The target was a DUF190 domain-containing protein from Luteibacter. Its site was a largely helical surface, bordered by a strand and a loop, and the binder was an antibody Fv.

Target sequence: MLIVSYKPFPGKRQALLDLLANHHRTARAQGRLGTERPWLGEGVNGEVVFVVGIDAVESLEAIWEDELLQDIEAAIAGVARMVPLRSVVEADAAFVDLAALPVRGV

Starting design: VH: QVQLQQPGAELVKPGASVKMSCKASGYFEWHDTITWVKQRPGQGLEWIGDIKTVLRKANYNEKFKSKATLTVDTSSSTAYMQLRSLTSEDSAVYYCARTRDLRSPGADYSDYWGQGTSVTVSS VL: DIVLTQSPVSLAVSLGQRATISCRASESLYDRDNNWLYWYQQKPGQAPKLLIYRASNLASGIPARFSGSGSRTDFTLTIHPVEADDVATYYCQQQYDKPWTFGGGTKLEIK

Folding the sequences together gives this model.
Amino acid sequence: MLIVSYKPFPGKRQALLDLLANHHRTARAQGRLGTERPWLGEGVNGEVVFVVGIDAVESLEAIWEDELLQDIEAAIAGVARMVPLRSVVEADAAFVDLAALPVRGV
Amino acid sequence: QVQLQQPGAELVKPGASVKMSCKASGYFEWHDTITWVKQRPGQGLEWIGDIKTVLRKANYNEKFKSKATLTVDTSSSTAYMQLRSLTSEDSAVYYCARTRDLRSPGADYSDYWGQGTSVTVSS
Amino acid sequence: DIVLTQSPVSLAVSLGQRATISCRASESLYDRDNNWLYWYQQKPGQAPKLLIYRASNLASGIPARFSGSGSRTDFTLTIHPVEADDVATYYCQQQYDKPWTFGGGTKLEIK
Repeated sequence: MLIVSYKPFPGKRQALLDLLANHHRTARAQGRLGTERPWLGEGVNGEVVFVVGIDAVESLEAIWEDELLQDIEAAIAGVARMVPLRSVVEADAAFVDLAALPVRGV
Repeated sequence: QVQLQQPGAELVKPGASVKMSCKASGYFEWHDTITWVKQRPGQGLEWIGDIKTVLRKANYNEKFKSKATLTVDTSSSTAYMQLRSLTSEDSAVYYCARTRDLRSPGADYSDYWGQGTSVTVSS
Repeated sequence: DIVLTQSPVSLAVSLGQRATISCRASESLYDRDNNWLYWYQQKPGQAPKLLIYRASNLASGIPARFSGSGSRTDFTLTIHPVEADDVATYYCQQQYDKPWTFGGGTKLEIK
């Protein structure tokens, strides 16, 4: 299970969501992800938390090295910065409740 | 500003091992890699290997595969290199570098280097 | 392993003039519209400092008098105008295929 947290740049939230959906769709089409649905949540301060299931550790390295996924990841870096989960205020509690967001094309 | 901290010097005996740290400021991101480089006095630079920090996956130059072990503690943002079976050939400065390179056309590239750990192997 | 051959081994250049350093790779470093060659500056007692990434891109905070050019196997670092602060050893490095390898270095001195 992967949990990745982002802070979108001003005006870039929807672009981030579209890129995350594209990244997931691409990695899944390459057979690098499990069959579980991804989860997407939004923090009160506009953070985007993305949760993805993986089948094997070897899939993480393949995702890391894949040229198409790196192109998408470069685009993501243009619209958001990656932040630690602990910086999302909701993650500082024993009970975490994030507003659910749809993952388009899933 | 210094973003990687390395111990300045290590004096060690032949046949021993040494484990040196490379502490990064902040946190490791998905594509952060810690690279280790050797430089003997008055000589050029040799790539020892690197470690993909989030994956905790090391890659080694074959020349150093039996000599070096690379590890990382992501919770403390610290990478480690252990050198084993030390000889006088291992006396060198050892640099760590934090690289954030997406291998995508048009992506930015940055690296930050520690100041190096001087290892002296003497009997 | 990819071998990088730098020339000259050393050079002396007058202040304000042009310094030209060559790096030749034993195989092409070109992939995906990039040449995976990097230039570093190293002063005595200091860590290497990135000047140029992917053959021709100026690293953040590096003066525009540094430039890189070349493609595939033949690469050039140009310093113009040369300043006193440029006294250092310069290394090329390839990140095309592991193990990453460095050139032998070029020592720049002021004439």

All structures and binding changes were computed, and none was measured in the laboratory. Binder residues carry H: (heavy chain) or L: (light chain), target residues have no prefix, and numbering is sequential along each chain. Each mutant was made from, and compared with, the best design so far, called the template.

Given H to R at position H:31 and D to H at position L:31, binding was expected to improve. The arginine replaced a hydrogen bond to E73 with a salt bridge and hydrogen-bonded to the W64 backbone. L:D31 had placed a negative charge beside E67, whereas histidine hydrogen-bonded to it. Either swap may have suited these acidic surroundings, and both entered the template.

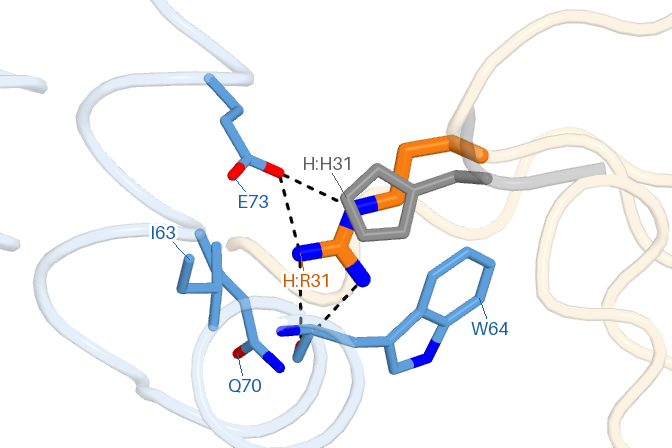
H to R at position H:31 near W64, Q70 and E73, with the old side chain gray, the new orange and target residues blue. Throughout, dashed lines are the polar contacts of just the one model drawn; the text follows the consensus of the predictions, so the two can differ.

Carrying E to S at position H:29 and R to S at position H:31, the mutant was predicted to bind more weakly than the template. H:S29 still lay against M82, but H:S31 lost the E73 salt bridge and the bond to the W64 backbone, which seemed the likelier cost.

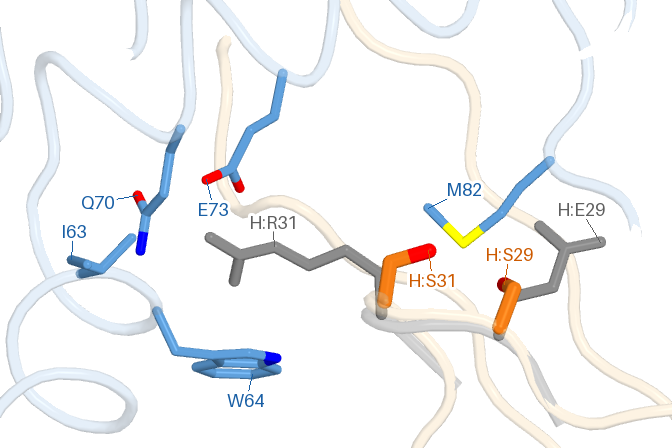
Serine swaps at H:29 and H:31, with W64, E73 and M82.

Set against E to D at position H:29 and L to K at position H:102, the template had a large predicted advantage. The shorter aspartate only grazed M82, and lysine found no stable partner where leucine had brushed Q70 and A77. H:D101 also left W64, but these modest losses did not fully explain the drop.

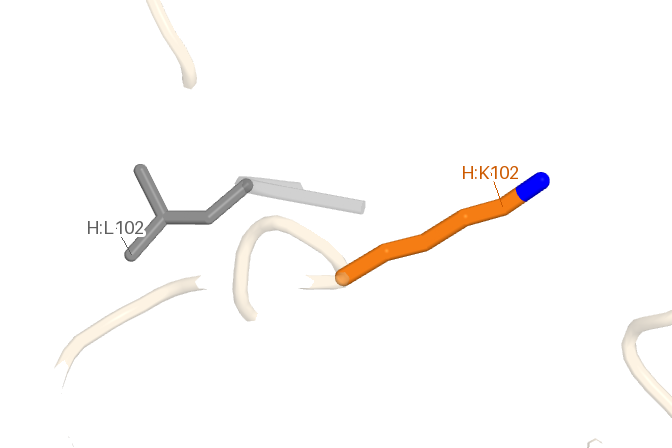
L to K at position H:102, with the old binder overlaid on the new pose and no target residue close enough to draw.

Given R to Y at position H:31 and K to M at position H:52, binding was expected to diminish. Tyrosine gave up the salt bridge to E73, while methionine stayed on W64 but gave up that to E65. Both swaps removed positive charge facing acidic residues, a plausible shared cause.

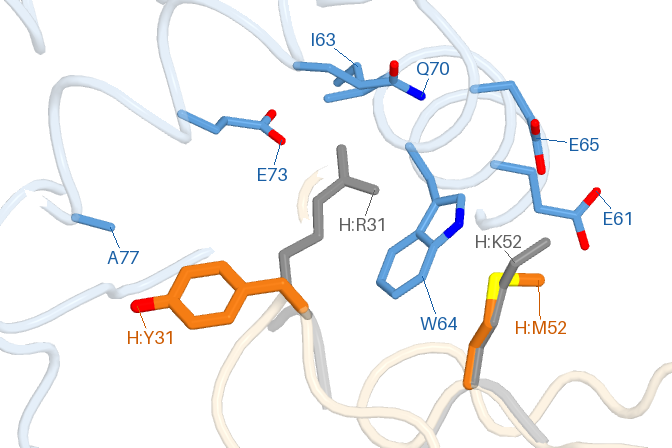
The swaps to H:Y31 and H:M52, with W64, E65 and E73.

With W to S at position H:30 and R to T at position H:103, the mutant was modelled as a weaker binder. Tryptophan had covered L60, W64 and M82 and hydrogen-bonded to E73; serine reached only M82. Threonine's new hydrogen bonding to Q70 apparently could not offset the lost hydrophobic cover.

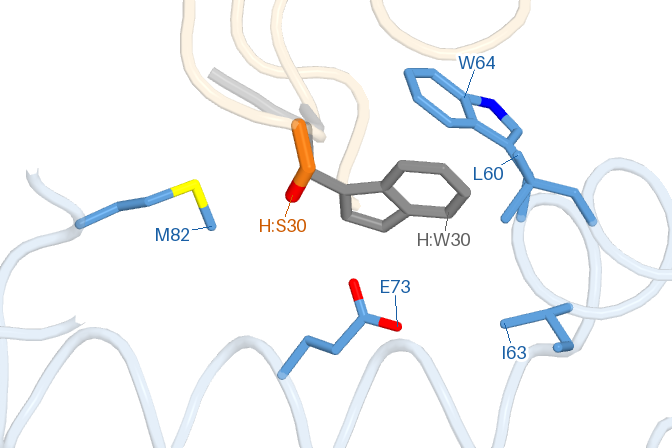
W to S at position H:30, with L60, W64, E73 and M82.

For D to Q at position H:101 and L to Y at position H:102, the predicted advantage went to the mutant. Glutamine relinquished aspartate's contact with W64, but tyrosine settled against E73 and A74, where leucine had only skimmed the helix. H:T33 also met W64. Better packing or the removal of a negative charge could have contributed, and this mutant became the template.

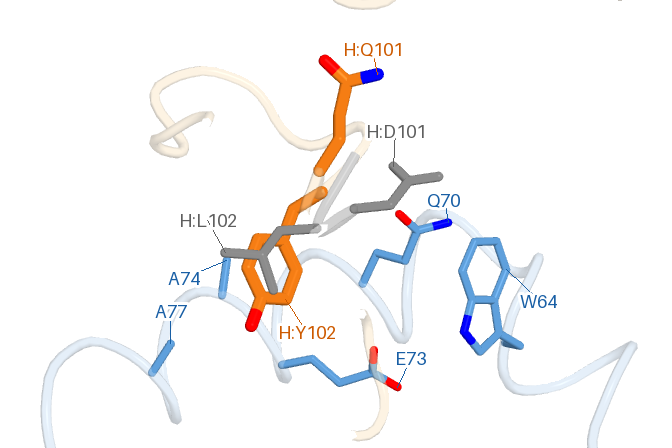
The swaps to H:Q101 and H:Y102, with W64, Q70, E73 and A74.

Given R to F at position H:31 and R to A at position H:103, expected binding fell sharply. Phenylalanine still contacted W64, Q70 and E73 but could form neither the salt bridge nor the backbone bond. Alanine likewise lost a salt bridge to E67 and a hydrogen bond to Q70, suggesting that packing could not replace polar pairing.

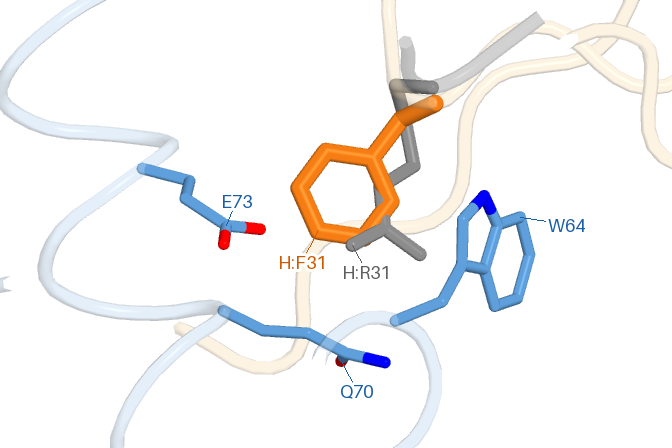
R to F at position H:31, with W64, Q70 and E73.

Carrying R to P at position H:31 and S to D at position H:104, the mutant was predicted to be a far weaker binder. Proline retained almost none of arginine's contacts, and the neighbouring H:W30 backbone lost its bond to W64. Aspartate lost serine's hydrogen bond to D71 and set one acid against another.

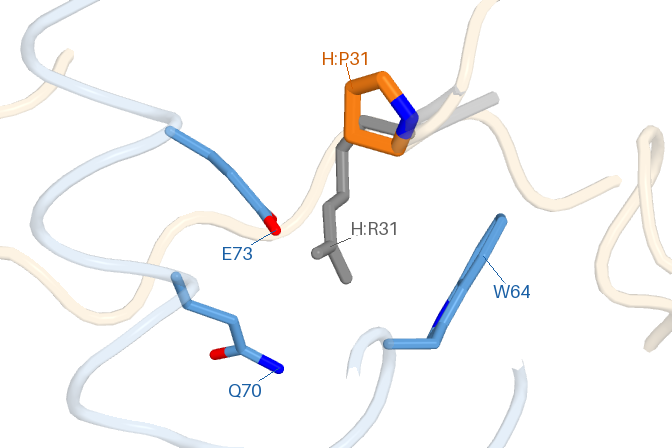
R to P at position H:31, with W64, Q70 and E73.

Against T to S at position H:33 and Y to L at position H:102, the template held the computed advantage. Serine, lacking threonine's methyl group, scarcely reached W64. Leucine kept contact with E73 and A74 and added Q70, while H:R103 lost its bridge to E67, so the decline could not be assigned to the missing ring alone.

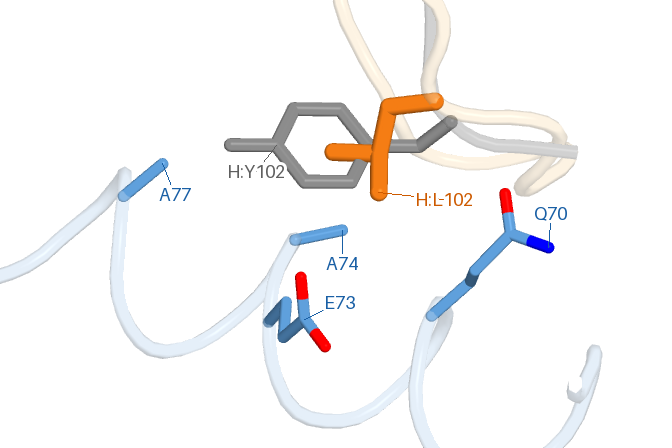
Y to L at position H:102, with Q70, E73 and A74.

Given K to L at position H:52 and S to Y at position H:104, much poorer binding was expected. Leucine remained on W64 without lysine's salt bridges to E61 and E65. Tyrosine spread across Q70, D71 and A74 but lost the hydrogen bond to D71, and its broader contact seemingly did not compensate.

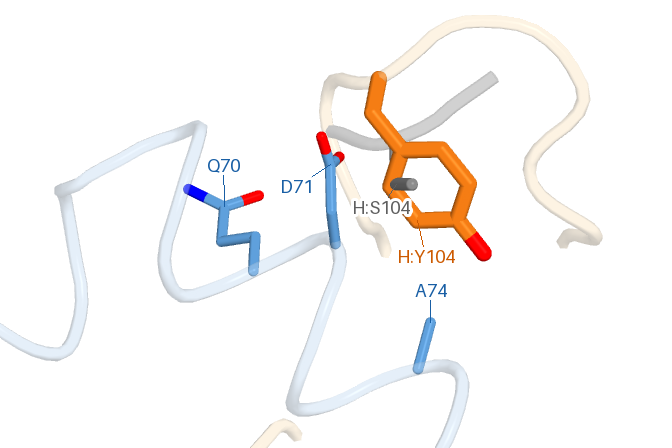
S to Y at position H:104, with Q70, D71 and A74.

Bearing Y to D at position H:27 and K to F at position H:52, the mutant was predicted to bind less well. Tyrosine had lain along M82, V83 and P84 and bonded to the M82 backbone; aspartate exchanged all this for a salt bridge to R86. Phenylalanine, like leucine before it, kept W64 but could not pair with the glutamates.

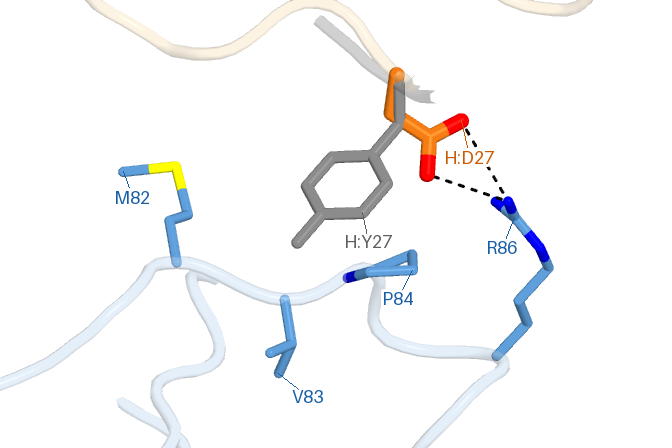
Y to D at position H:27, with M82, V83, P84 and R86.

Compared with Q to E at position H:101 and R to N at position L:32, the template was far ahead in predicted binding. H:101 remained marginal to the interface, though now acidic. Asparagine hardly reached E67, whereas arginine had bridged both E67 and D71, so length and charge probably mattered at L:32.

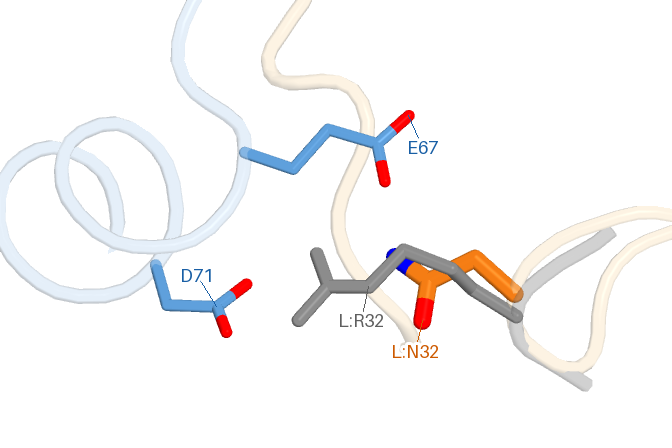
R to N at position L:32, with E67 and D71.

Given L to I at position H:55 and Y to G at position H:102, binding was expected to weaken. Isoleucine preserved the contacts with L60, E61 and W64. Glycine, having no side chain, vacated E73 and A74, the more evident loss, although H:K52 also parted from E61.

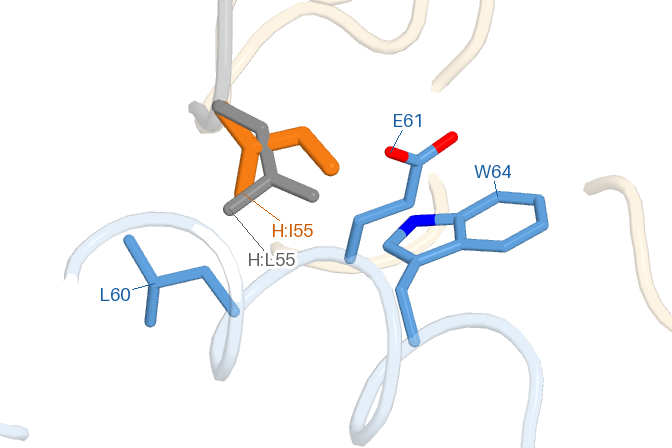
L to I at position H:55, with L60, E61 and W64.

Carrying W to L at position H:30 and Y to D at position H:102, the mutant was modelled as a much weaker binder. Leucine touched target residues L2 and M82 but abandoned L60, I63, W64 and E73. Aspartate made no lasting contact where tyrosine had rested, perhaps because E73 repelled it.

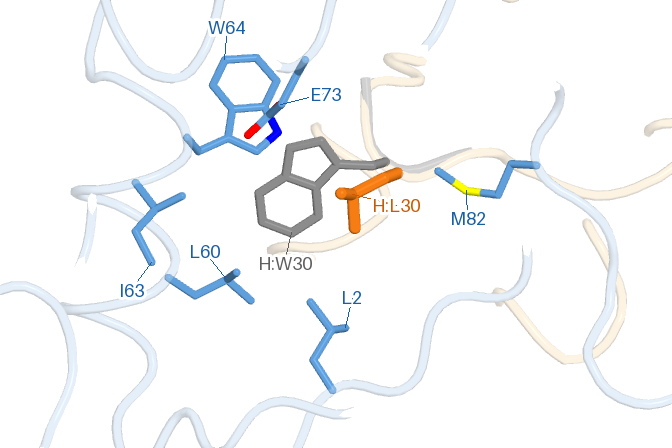
W to L at position H:30, with target residues L2, L60, I63, W64 and M82.

For Y to F at position H:102 and R to Q at position L:32, the prediction strongly favored the template. Phenylalanine reproduced tyrosine's packing against E73 and A74. Glutamine hydrogen-bonded to E67 but lacked the salt bridges to E67 and D71, again pointing to the charge at L:32 without isolating it.

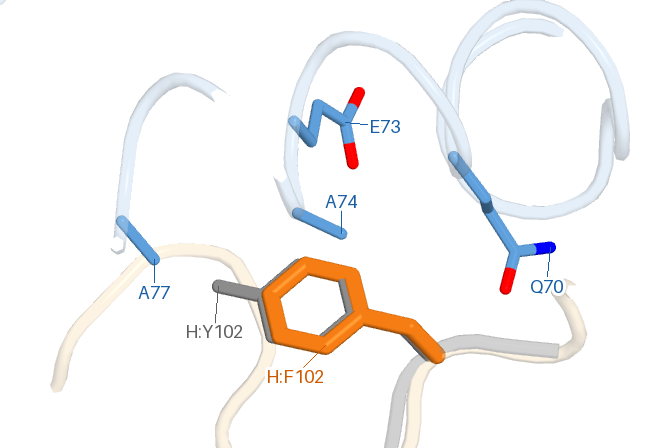
Y to F at position H:102, with E73 and A74.

Given L to F at position H:55 and R to D at position H:103, expected binding was greatly diminished. Phenylalanine met the same residues as leucine. H:D103 kept its backbone bond to Q70, but its salt bridge to E67 gave way to a close approach of like charges, probably a repulsive one.

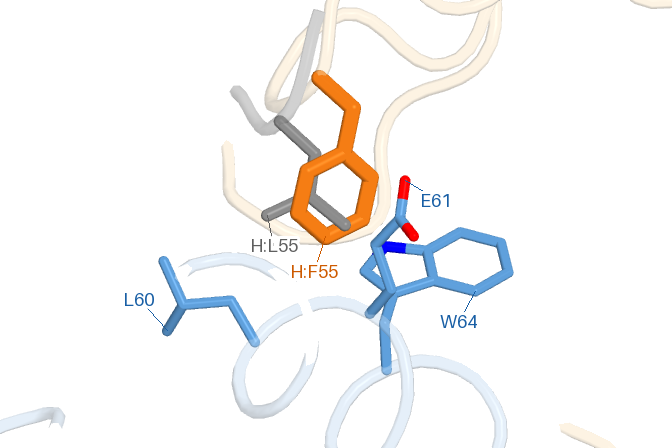
L to F at position H:55, with L60, E61 and W64.

With Y to G at position H:27 and S to N at position H:104, the mutant was predicted to bind far more weakly. Glycine lost tyrosine's hold on M82, V83 and P84 and may have loosened the binder's loop. Asparagine stayed beside D71 without serine's hydrogen bond.

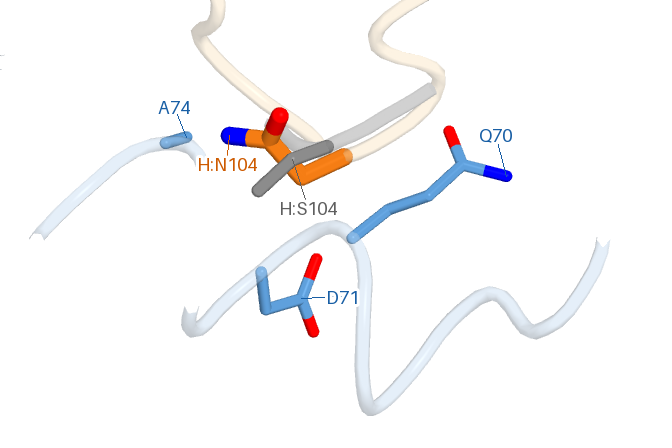
S to N at position H:104, with Q70, D71 and A74.

The best design overall therefore carried H:R31, H:Q101, H:Y102 and L:H31. Its predicted binding was far better than that of the starting design, and its interface was modelled with confidence.

Final design: VH: QVQLQQPGAELVKPGASVKMSCKASGYFEWRDTITWVKQRPGQGLEWIGDIKTVLRKANYNEKFKSKATLTVDTSSSTAYMQLRSLTSEDSAVYYCARTRQYRSPGADYSDYWGQGTSVTVSS VL: DIVLTQSPVSLAVSLGQRATISCRASESLYHRDNNWLYWYQQKPGQAPKLLIYRASNLASGIPARFSGSGSRTDFTLTIHPVEADDVATYYCQQQYDKPWTFGGGTKLEIK

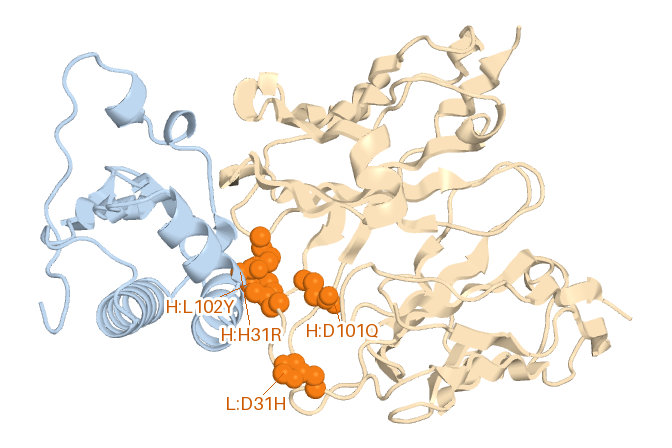
The final complex, with the target pale blue, the binder pale orange and side chains differing from the start as orange spheres.

Taken together, the predictions favored hydrophobic packing around W64, surrounded by positive charges and hydrogen-bond donors. The packing came from a large aromatic at H:30 spanning L60, I63, W64 and M82, supported by H:T33 and H:L55, with H:Y27 along M82 to P84 and H:Y102 against E73 and A74. The target's acids were best met by long basic side chains: H:R31 for E73, H:K52 for E61 and E65, H:R103 for E67, and L:R32 for E67 and D71. L:H31 added a hydrogen bond to E67, and serine alone among the residues tried at H:104 made one to D71. Because swaps came in pairs, each position's preference remained an inference. With that caveat, the predictions disfavored removing these positive charges, trimming the aromatic side chains, or placing acidic residues beside E67, D71 or E73.